Mutating a nanobody against acetolactate synthase

The target is acetolactate synthase from a Xanthomonadales bacterium, possibly a single domain of it: MYHSLDIRLSASEGAVIRTLGLIERRGFSLGKCSISEAGSNGRSMQLTVASSRSGDLLKRQLQRLHDVHSVELKPAVSIQKSPGIRPINRRT

The starting binder is a nanobody, numbered sequentially along its chain: DVQLQASGGGSVQAGGSLRLSCVASQNDISDWLMGWYRQVPGSQRERVALIFRKESLPAGSVEGRFTISRDNAKNSIYLQMNNLKPEDSAVYYCRANGEGPYWGQGTQVTVSS

Co-folded model of the target and the binder:
């Protein structure tokens, strides 16, 4: 089962790696991961994780981290998450 | 859609060194989370080290002995393994986490007493 998370992190050095390390130690396999550059409001991280474990449990564990400003857990509808409208230049 | 090819495994005496390489093709991995994992028969894969851009996280059991690095010009990551111990013997896998988890083929590391 896949879970999608939108995480806001502090811009502190190591915040990304510490957060990802926790996720894996808790038995969640990392899937897609998109990480913004550090800005005045920290970093945004969008990721999917795979596990039989509860995504709500992971969200609660992440919210307790000093490096984590917020966590949004989205329902698993991810099959169609990125098709969007076809890119203008991507027709074959 | 990335293909990963791991190499550099082999047999070495305890205290020795090895350098593993993982070359990616079909996609640029420069902004991807990458890592090394290892597995002994009968056990789950164990994280050895992660790298994202210039930040790395070695597992506690290998801290100070193993160093993960990347060379974006060669679309590759590496694992420098120093002061090897018999308990480091395992199949080592590289992993990329772009649009999904992608695994390389394993490379065997065997450390003799």
């Amino acid at each position: 089962m896949y879970h999608s998370l939108d995480i806001r992190l502090s811009a502190s050095e190591g915040a990304v790696i510490r957060t990802l390390g926790l996720i894996e130690r808790r038995g969640f396999s990392l899937g897609k991961c998109s990480i913004s550059e550090a800005g005045s409001n920290g970093r945004s991280m969008q990721l999917t994780v795979a596990s039989s474990r509860s995504g709500d449990l992971l969200k609660r564990q992440l919210q307790r981290l000093h490096d984590v400003h917020s966590v949004e857990l989205k329902p698993a509808v991810s099959i169609q998450k990125s098709p969007g409208i076809r890119p203008i230049n991507r027709r074959t | 859609d990335v293909q990963l090819q791991a190499s550099g495994g082999g047999s070495v005496q305890a205290g020795g060194s090895l350098r593993l390489s993982c070359v990616a093709s079909q996609n640029d991995i420069s902004d991807w989370l990458m890592g090394w994992y290892r597995q002994v028969p009968g056990s789950q894969r164990e994280r050895v080290a992660l790298i994202f851009r210039k930040e790395s996280l070695p597992a506690g059991s290998v801290e100070g002995r193993f160093t993960i690095s990347r060379d974006n010009a060669k679309n590759s990551i590496y694992l420098q393994m120093n002061n090897l111990k018999p308990e480091d013997s395992a199949v080592y896998y590289c992993r990329a986490n772009g649009e999904g988890p992608y695994w390389g083929q394993g490379t065997q590391v065997t450390v003799s007493s």

All structures and binding effects here are computed estimates that only experiments could confirm.

The first variant combines Phe52Gly in CDR2 with Arg95Tyr and Gly98Arg in CDR3. Phe52 rests against the target's Val16, Ile17 and Ile35, Arg95 hydrogen-bonds to the backbone of its Leu30, and Gly98 grazes its Cys33. When it comes to this combination, predicted binding gets worse, and no reliable pose emerges. Stripping a ring from a hydrophobic patch is a plausible cause, though the mutations cannot be separated. The starting design remains the running best.

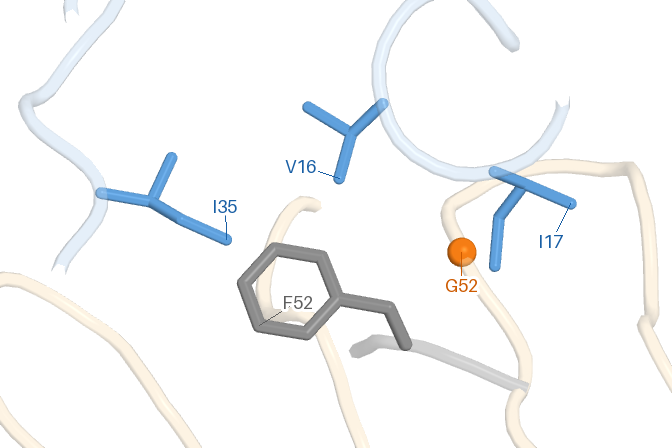
Phe52Gly beside the target's Val16, Ile17 and Ile35, with the old side chain gray, the new one orange and target residues blue. Only one of the repeated predictions is pictured each time, with dashes for its possible hydrogen bonds; only those that persist from model to model count as bonds in the text.

Gly98Ser adds a small polar side chain where the binder brushes the target's Cys33. With it in place, the binder is predicted to match the running best. Ser98 forms a backbone-to-backbone hydrogen bond with Cys33, and the binder's Arg53 gains a salt bridge to the target's Glu37. New contacts need not bring a net gain, and the mutation is set aside.

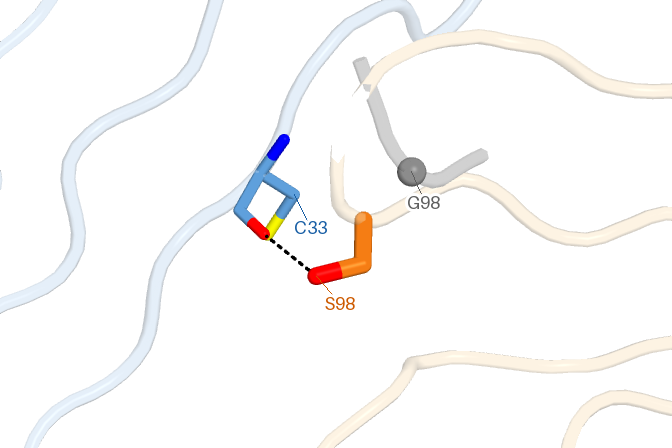
Gly98Ser beside the target's Cys33.

Glu55Leu replaces a CDR2 residue that hydrogen-bonds to the backbone of the target's Gly14 and lies against its Ile17. Under this mutation, computed affinity moves downward, and the binder cannot be placed with confidence. Leucine's side chain cannot hydrogen-bond, which may matter at this spot.

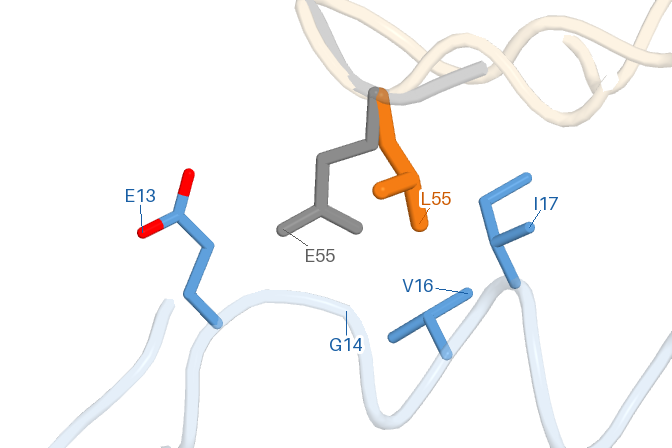
Glu55Leu laid onto the earlier pose, near the target's Glu13, Gly14, Val16 and Ile17.

Glu55Ile changes the same partner of the target's Gly14 and Ile17. Its predicted effect is a large impairment, again without a dependable pose. The two results suggest that a purely hydrophobic side chain is unwelcome here, despite the nearby Ile17. Glu55 stays.

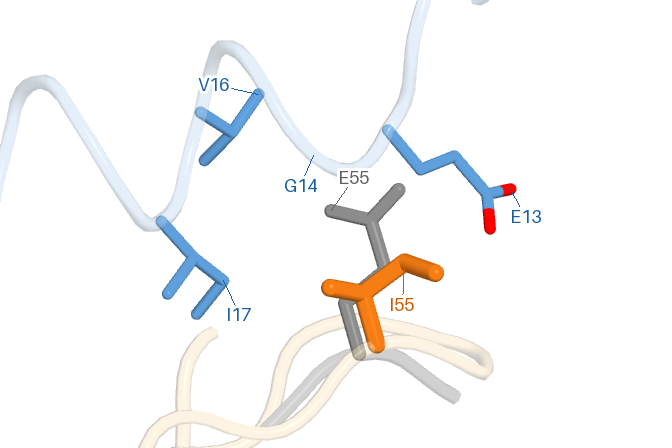
Glu55Ile near the target's Glu13, Gly14, Val16 and Ile17.

Asn97Leu alters a CDR3 residue that only skims the target's Gly31 and Cys33. This variant shows greatly improved binding in the prediction. The pose shifts, and Leu97 makes a backbone-to-backbone hydrogen bond with Cys33. Since the side chain takes no part in that bond, leucine probably helps by settling the loop against the target's strand. This becomes the running best.

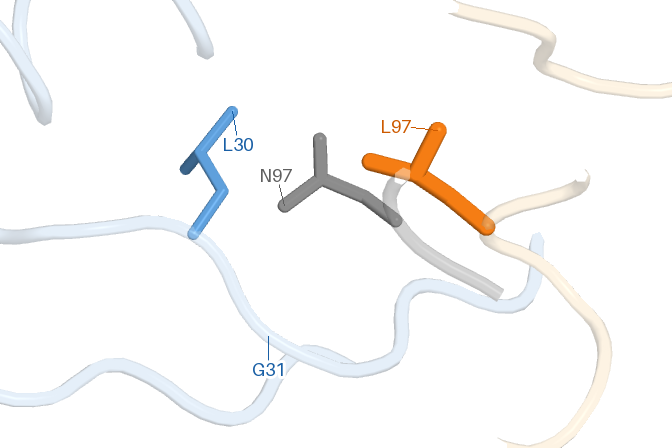
Asn97Leu near the target's Leu30 and Gly31.

Here Asp31Ala, Leu50Gln and Leu57Met are examined together. Asp31 in CDR1 has no lasting contact, while in CDR2 Leu50 brushes the target's Leu20 and Leu30 and Leu57 leans on its Ile17. Modelled binding is sharply diminished. Gln50 hydrogen-bonds to the target's Glu24 and Met57 touches its Ile17 and Arg18, but the binder moves, and both Leu33 and Leu97 lose their hold on the target's Cys33. Those losses seem to outweigh the additions.

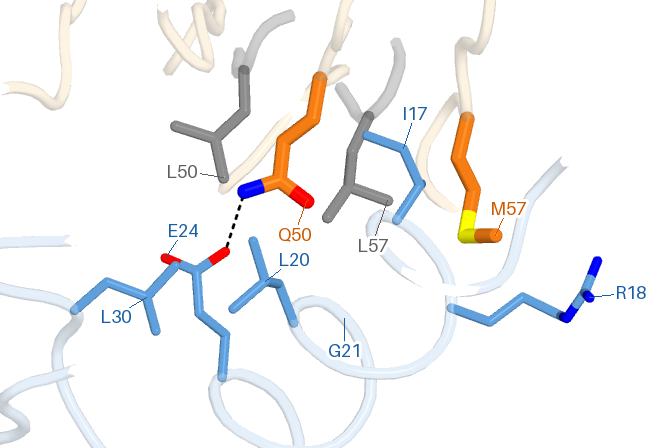
Leu57Met and Leu50Gln among the target's Ile17, Arg18, Leu20, Glu24 and Leu30.

The next variant carries Glu55Lys, Leu57Asn and Leu97Ile. Glu55 bonds to the target's Gly14 and touches its Ile17 and like-charged Glu13, Leu57 rests on Ile17, and Leu97 holds the backbone bond to Cys33. When it comes to this set, binding is expected to get worse. In a shifted pose, Asn57 bonds to the Ile17 backbone and the binder's Arg53 pairs with Glu13. However, the Gly14 and Cys33 bonds disappear and the binder's Phe52 leaves the target's Arg43, apparently a poor exchange.

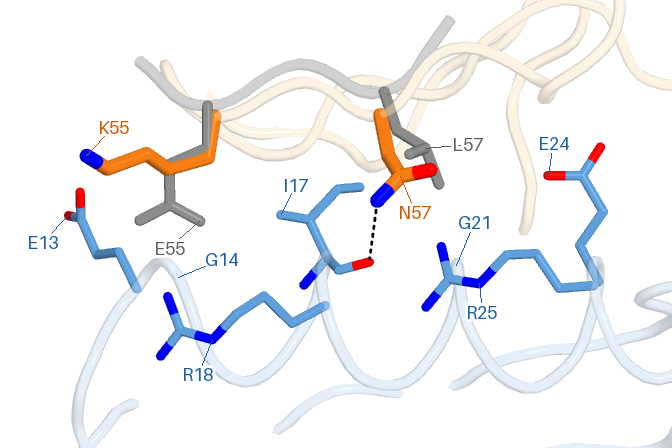
Glu55Lys and Leu57Asn near the target's Glu13, Gly14 and Ile17.

Phe52Leu changes the ring that covers the target's Val16, Ile17, Ile35 and Arg43. With it in place, the binder is predicted to fall far short of the running best. The pose moves, and Leu52 reaches only Val16 and Ile35. Being hydrophobic is evidently not enough, as this patch seems to need the breadth of an aromatic ring.

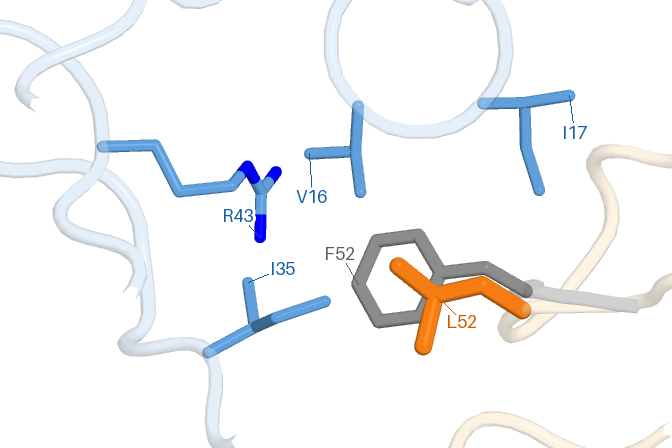
Phe52Leu against the target's Val16, Ile17, Ile35 and Arg43.

Leu97Ile now appears alone, at the residue whose backbone bonds to the target's Cys33. Under this mutation, predicted affinity drops steeply. Ile97 merely grazes the target's Gly31 and Cys33, and the bond is gone. Isoleucine is an isomer of leucine but branches at the beta carbon, which may crowd the backbone out of its pairing position.

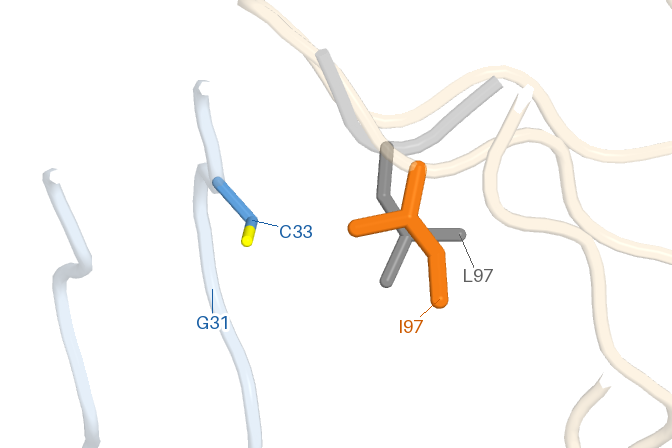
Leu97Ile beside the target's Gly31 and Cys33.

Leu50Gln returns with Leu57Phe and Arg95Glu. Leu50 lightly touches the target's Leu20 and Leu30, Leu57 sits on its Ile17, and Arg95 skims its Leu30, Gly31 and Lys32. The computed verdict is a severe impairment, with no trustworthy pose. A polar residue beside hydrophobic ones, or the charge reversal at 95, could be responsible.

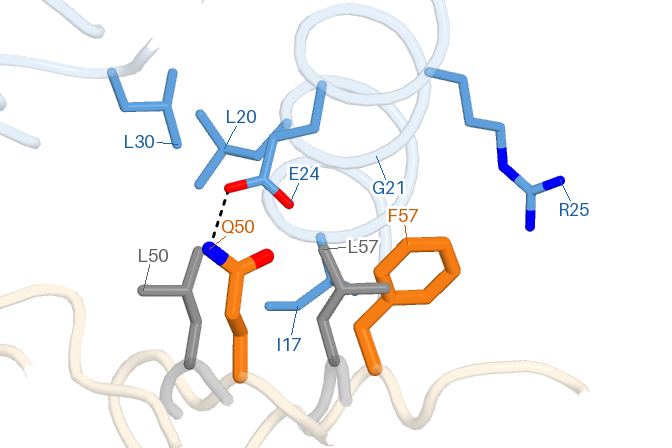
Leu57Phe and Leu50Gln near the target's Ile17, Leu20, Glu24 and Leu30.

Trp32Phe and Leu33Lys in CDR1 come with Phe52Leu. Trp32 has no stable contact, Leu33 nestles against the target's Leu20, Cys33 and Ile35, and Phe52 covers the neighboring patch around Val16. The variant shows much reduced predicted binding, and its placement is uncertain. Phe52Leu is already costly alone, and a charge among hydrophobic residues may add to the damage.

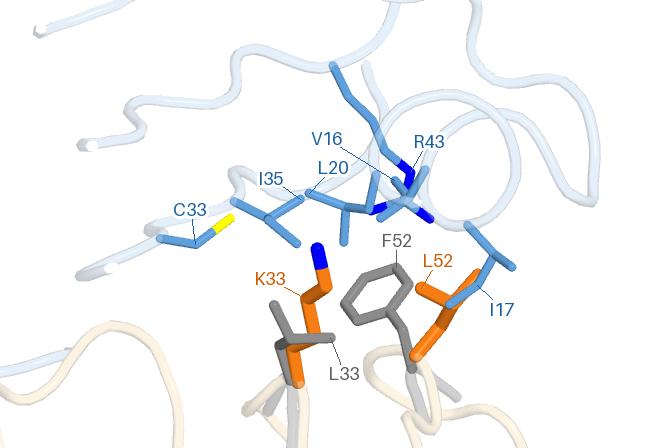
Leu33Lys and Phe52Leu laid onto the earlier pose, facing the target's Val16, Ile17, Leu20, Cys33 and Ile35.

Here Ser56Tyr is examined, at a CDR2 position that just reaches the target's Ile17. Computed binding is essentially unaffected. Tyr56 touches Ile17 no more firmly, although the binder's Gly98 gains a backbone hydrogen bond to the target's Ser34. The ring seems to find little to cover, and it is not kept.

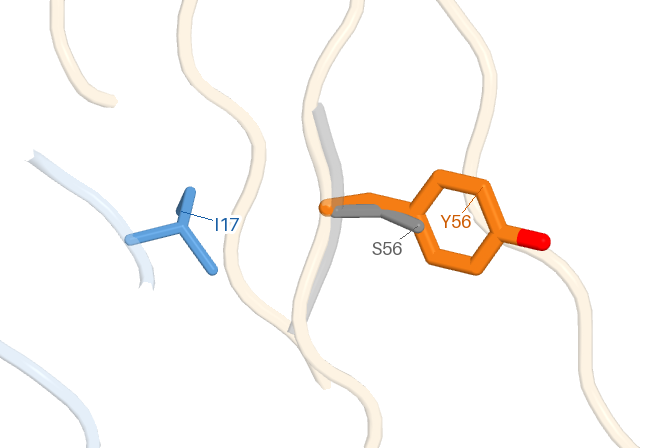
Ser56Tyr near the target's Ile17.

Leu33Ser shortens the binder side chain that meets the target's Leu20, Cys33 and Ile35. When it comes to this mutation, modelled binding gets much worse. The binder shifts, and Ser33 retains only a faint touch on Leu20. Leucine probably supplies hydrophobic bulk between the target's helix and strands that serine cannot.

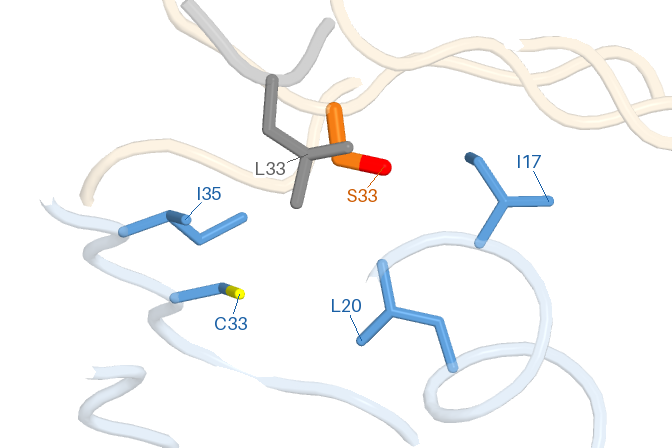
Leu33Ser among the target's Ile17, Leu20, Cys33 and Ile35.

Arg53Thr, Leu57Ile and Arg95Ile come next. Arg53 in CDR2 sits near the target's like-charged Arg43, Leu57 lies on its Ile17, and Arg95 brushes its Leu30 to Lys32. With these in place, the binder is expected to underperform the running best badly. Ile57 still meets Ile17, but the pose changes and neither Thr53 nor Ile95 keeps steady contact. Any relief from charge repulsion seems too small to compensate.

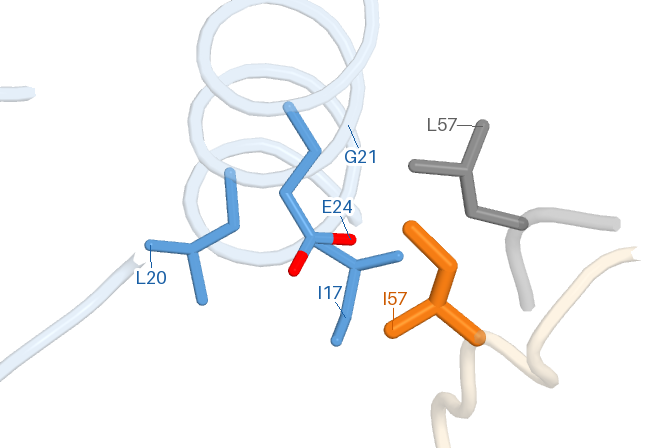
Leu57Ile near the target's Ile17, Leu20, Gly21 and Glu24.

Arg53Lys is joined by Gly98Ser and Pro101Ser. Arg53 lies near the target's Arg43, Gly98 skims its Lys32 to Ser34, and Pro101 in CDR3 has no steady partner. Under these mutations, predicted affinity moves upward. In an adjusted pose, Lys53 forms a salt bridge with the target's Glu37 while staying near Arg43, and Ser98 and Ser101 graze the target's Cys33 and Lys32 respectively. The binder's Glu55 stops pressing on the target's Gly14. The salt bridge may help, though no mutation is isolated. All three enter the new running best.

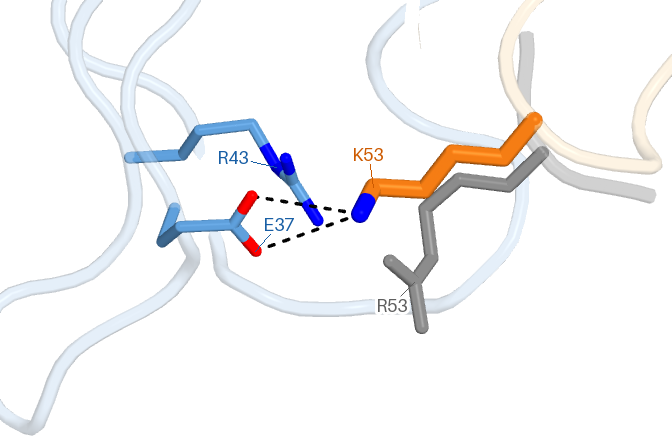
Arg53Lys with the target's Glu37 and Arg43.

Leu97Phe, Glu99Ser and Ser101Asn all fall in CDR3. Leu97 touches the target's Leu30 and bonds to its Cys33 backbone, Glu99 has no lasting contact, and Ser101 brushes its Lys32. The predicted effect is an improvement. Phe97 lies against Cys33 while Ser98 takes over the backbone bond, Ser99 makes backbone hydrogen bonds with the target's Lys32 and Ser34, and Asn101 rests on Lys32. The binder's Arg95 also bonds to the target's Gly31 backbone. The loop as a whole seems to fit the strand more closely, and this becomes the running best.

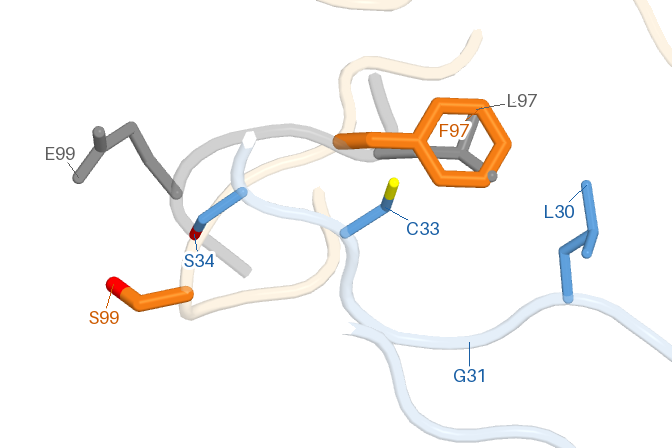
Leu97Phe and Glu99Ser along the target's Leu30, Gly31, Cys33 and Ser34.

Leu33Glu, Phe97Val and Ser98Trp change residues that all meet the target's Cys33, with Leu33 also touching its Leu20. The variant shows greatly reduced computed binding and yields no convincing pose. A charge at 33 and beta branching at 97 both echo earlier losses, and tryptophan may crowd the strand, but the blame cannot be divided.

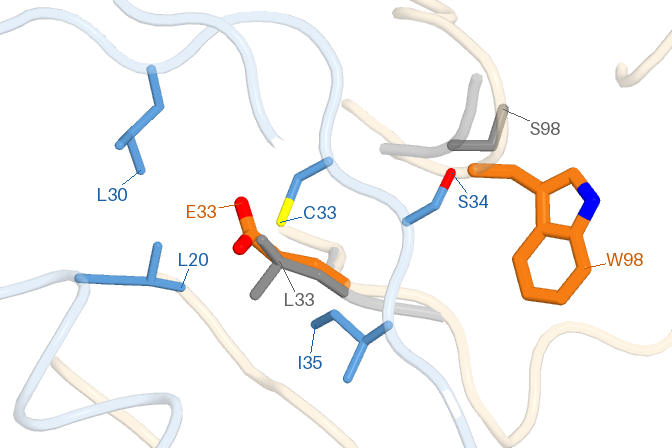
Leu33Glu and Ser98Trp laid onto the earlier pose, near the target's Leu20, Cys33, Ser34 and Ile35.

Here Phe52Tyr is examined, adding a hydroxyl to the ring on the target's Val16, Ile17, Ile35 and Arg43. Predicted binding is about the same. Tyr52 keeps the hydrophobic contacts and hydrogen-bonds to Arg43, while the binder's Glu55 gains contact with Ile17. The ring seems to be what counts, and Phe52 is retained.

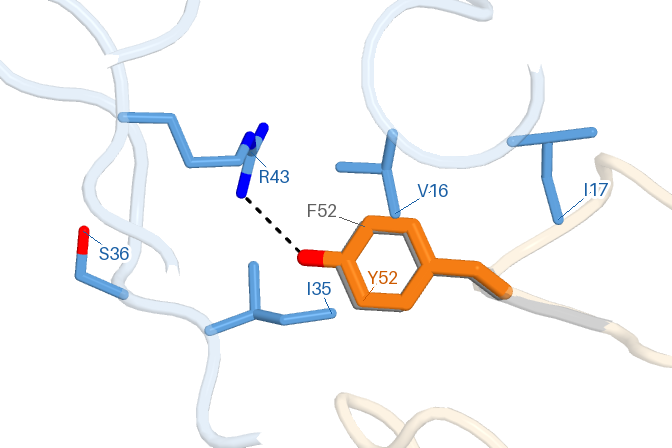
Phe52Tyr against the target's Val16, Ile17, Ile35 and Arg43.

Glu55Ser, Leu57Phe and Gly100Asn are made together. Glu55 touches the target's Glu13 and bonds to its Gly14, Leu57 rests on its Ile17, and Gly100 in CDR3 grazes its Lys32. When it comes to this trio, modelled binding stays where it was. Ser55 touches Ile17, Phe57 spans the target's Ile17 and Gly21, and Asn100 still only grazes Lys32. The Gly14 bond is thus dispensable here, perhaps offset by less repulsion from Glu13 or by the larger ring. The running best is unchanged.

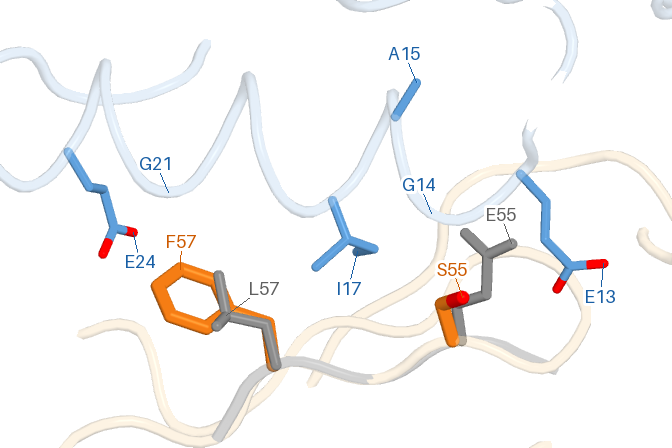
Glu55Ser and Leu57Phe near the target's Glu13, Gly14, Ile17 and Gly21.

The best design overall carries Arg53Lys, Asn97Phe, Gly98Ser, Glu99Ser and Pro101Asn. It is predicted to bind far better than the start, with a confidently modelled interface, and its sequence is: DVQLQASGGGSVQAGGSLRLSCVASQNDISDWLMGWYRQVPGSQRERVALIFKKESLPAGSVEGRFTISRDNAKNSIYLQMNNLKPEDSAVYYCRAFSSGNYWGQGTQVTVSS

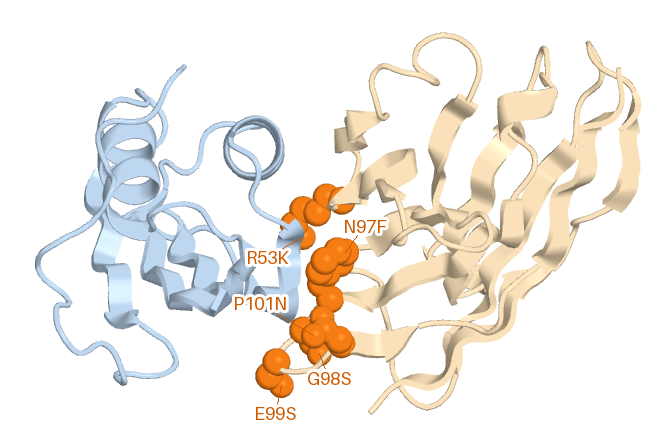
The final complex, with the target pale blue, the binder pale orange and side chains that differ from the start as orange spheres.

The predictions favor a binder that covers the target's hydrophobic face and follows its neighboring strand. That face calls for an aromatic ring at binder position 52, over Val16, Ile17 and Ile35, and leucine at 33, against Leu20 and Cys33. The binder's Leu50 and Leu57 extend this cover. Along the target's Leu30 to Ser34, the predictions favor leucine or phenylalanine at binder position 97, with Arg95 and small serines at 98 and 99 making hydrogen bonds that involve the backbone. At the edges, the binder's Lys53 and framework Arg47 pair with the target's Glu37 and Glu24, although neither is tested alone.

The changes to avoid, by these predictions, are a smaller side chain at binder position 52, a polar or charged one at 33, beta branching at 97, and leucine or isoleucine at 55. Variants that replace the binder's Leu50 or Arg95 also fare poorly, though always alongside other mutations. An added hydrogen bond does not seem to pay when it comes at the cost of the hydrophobic cover or the backbone pairing with the target's Cys33.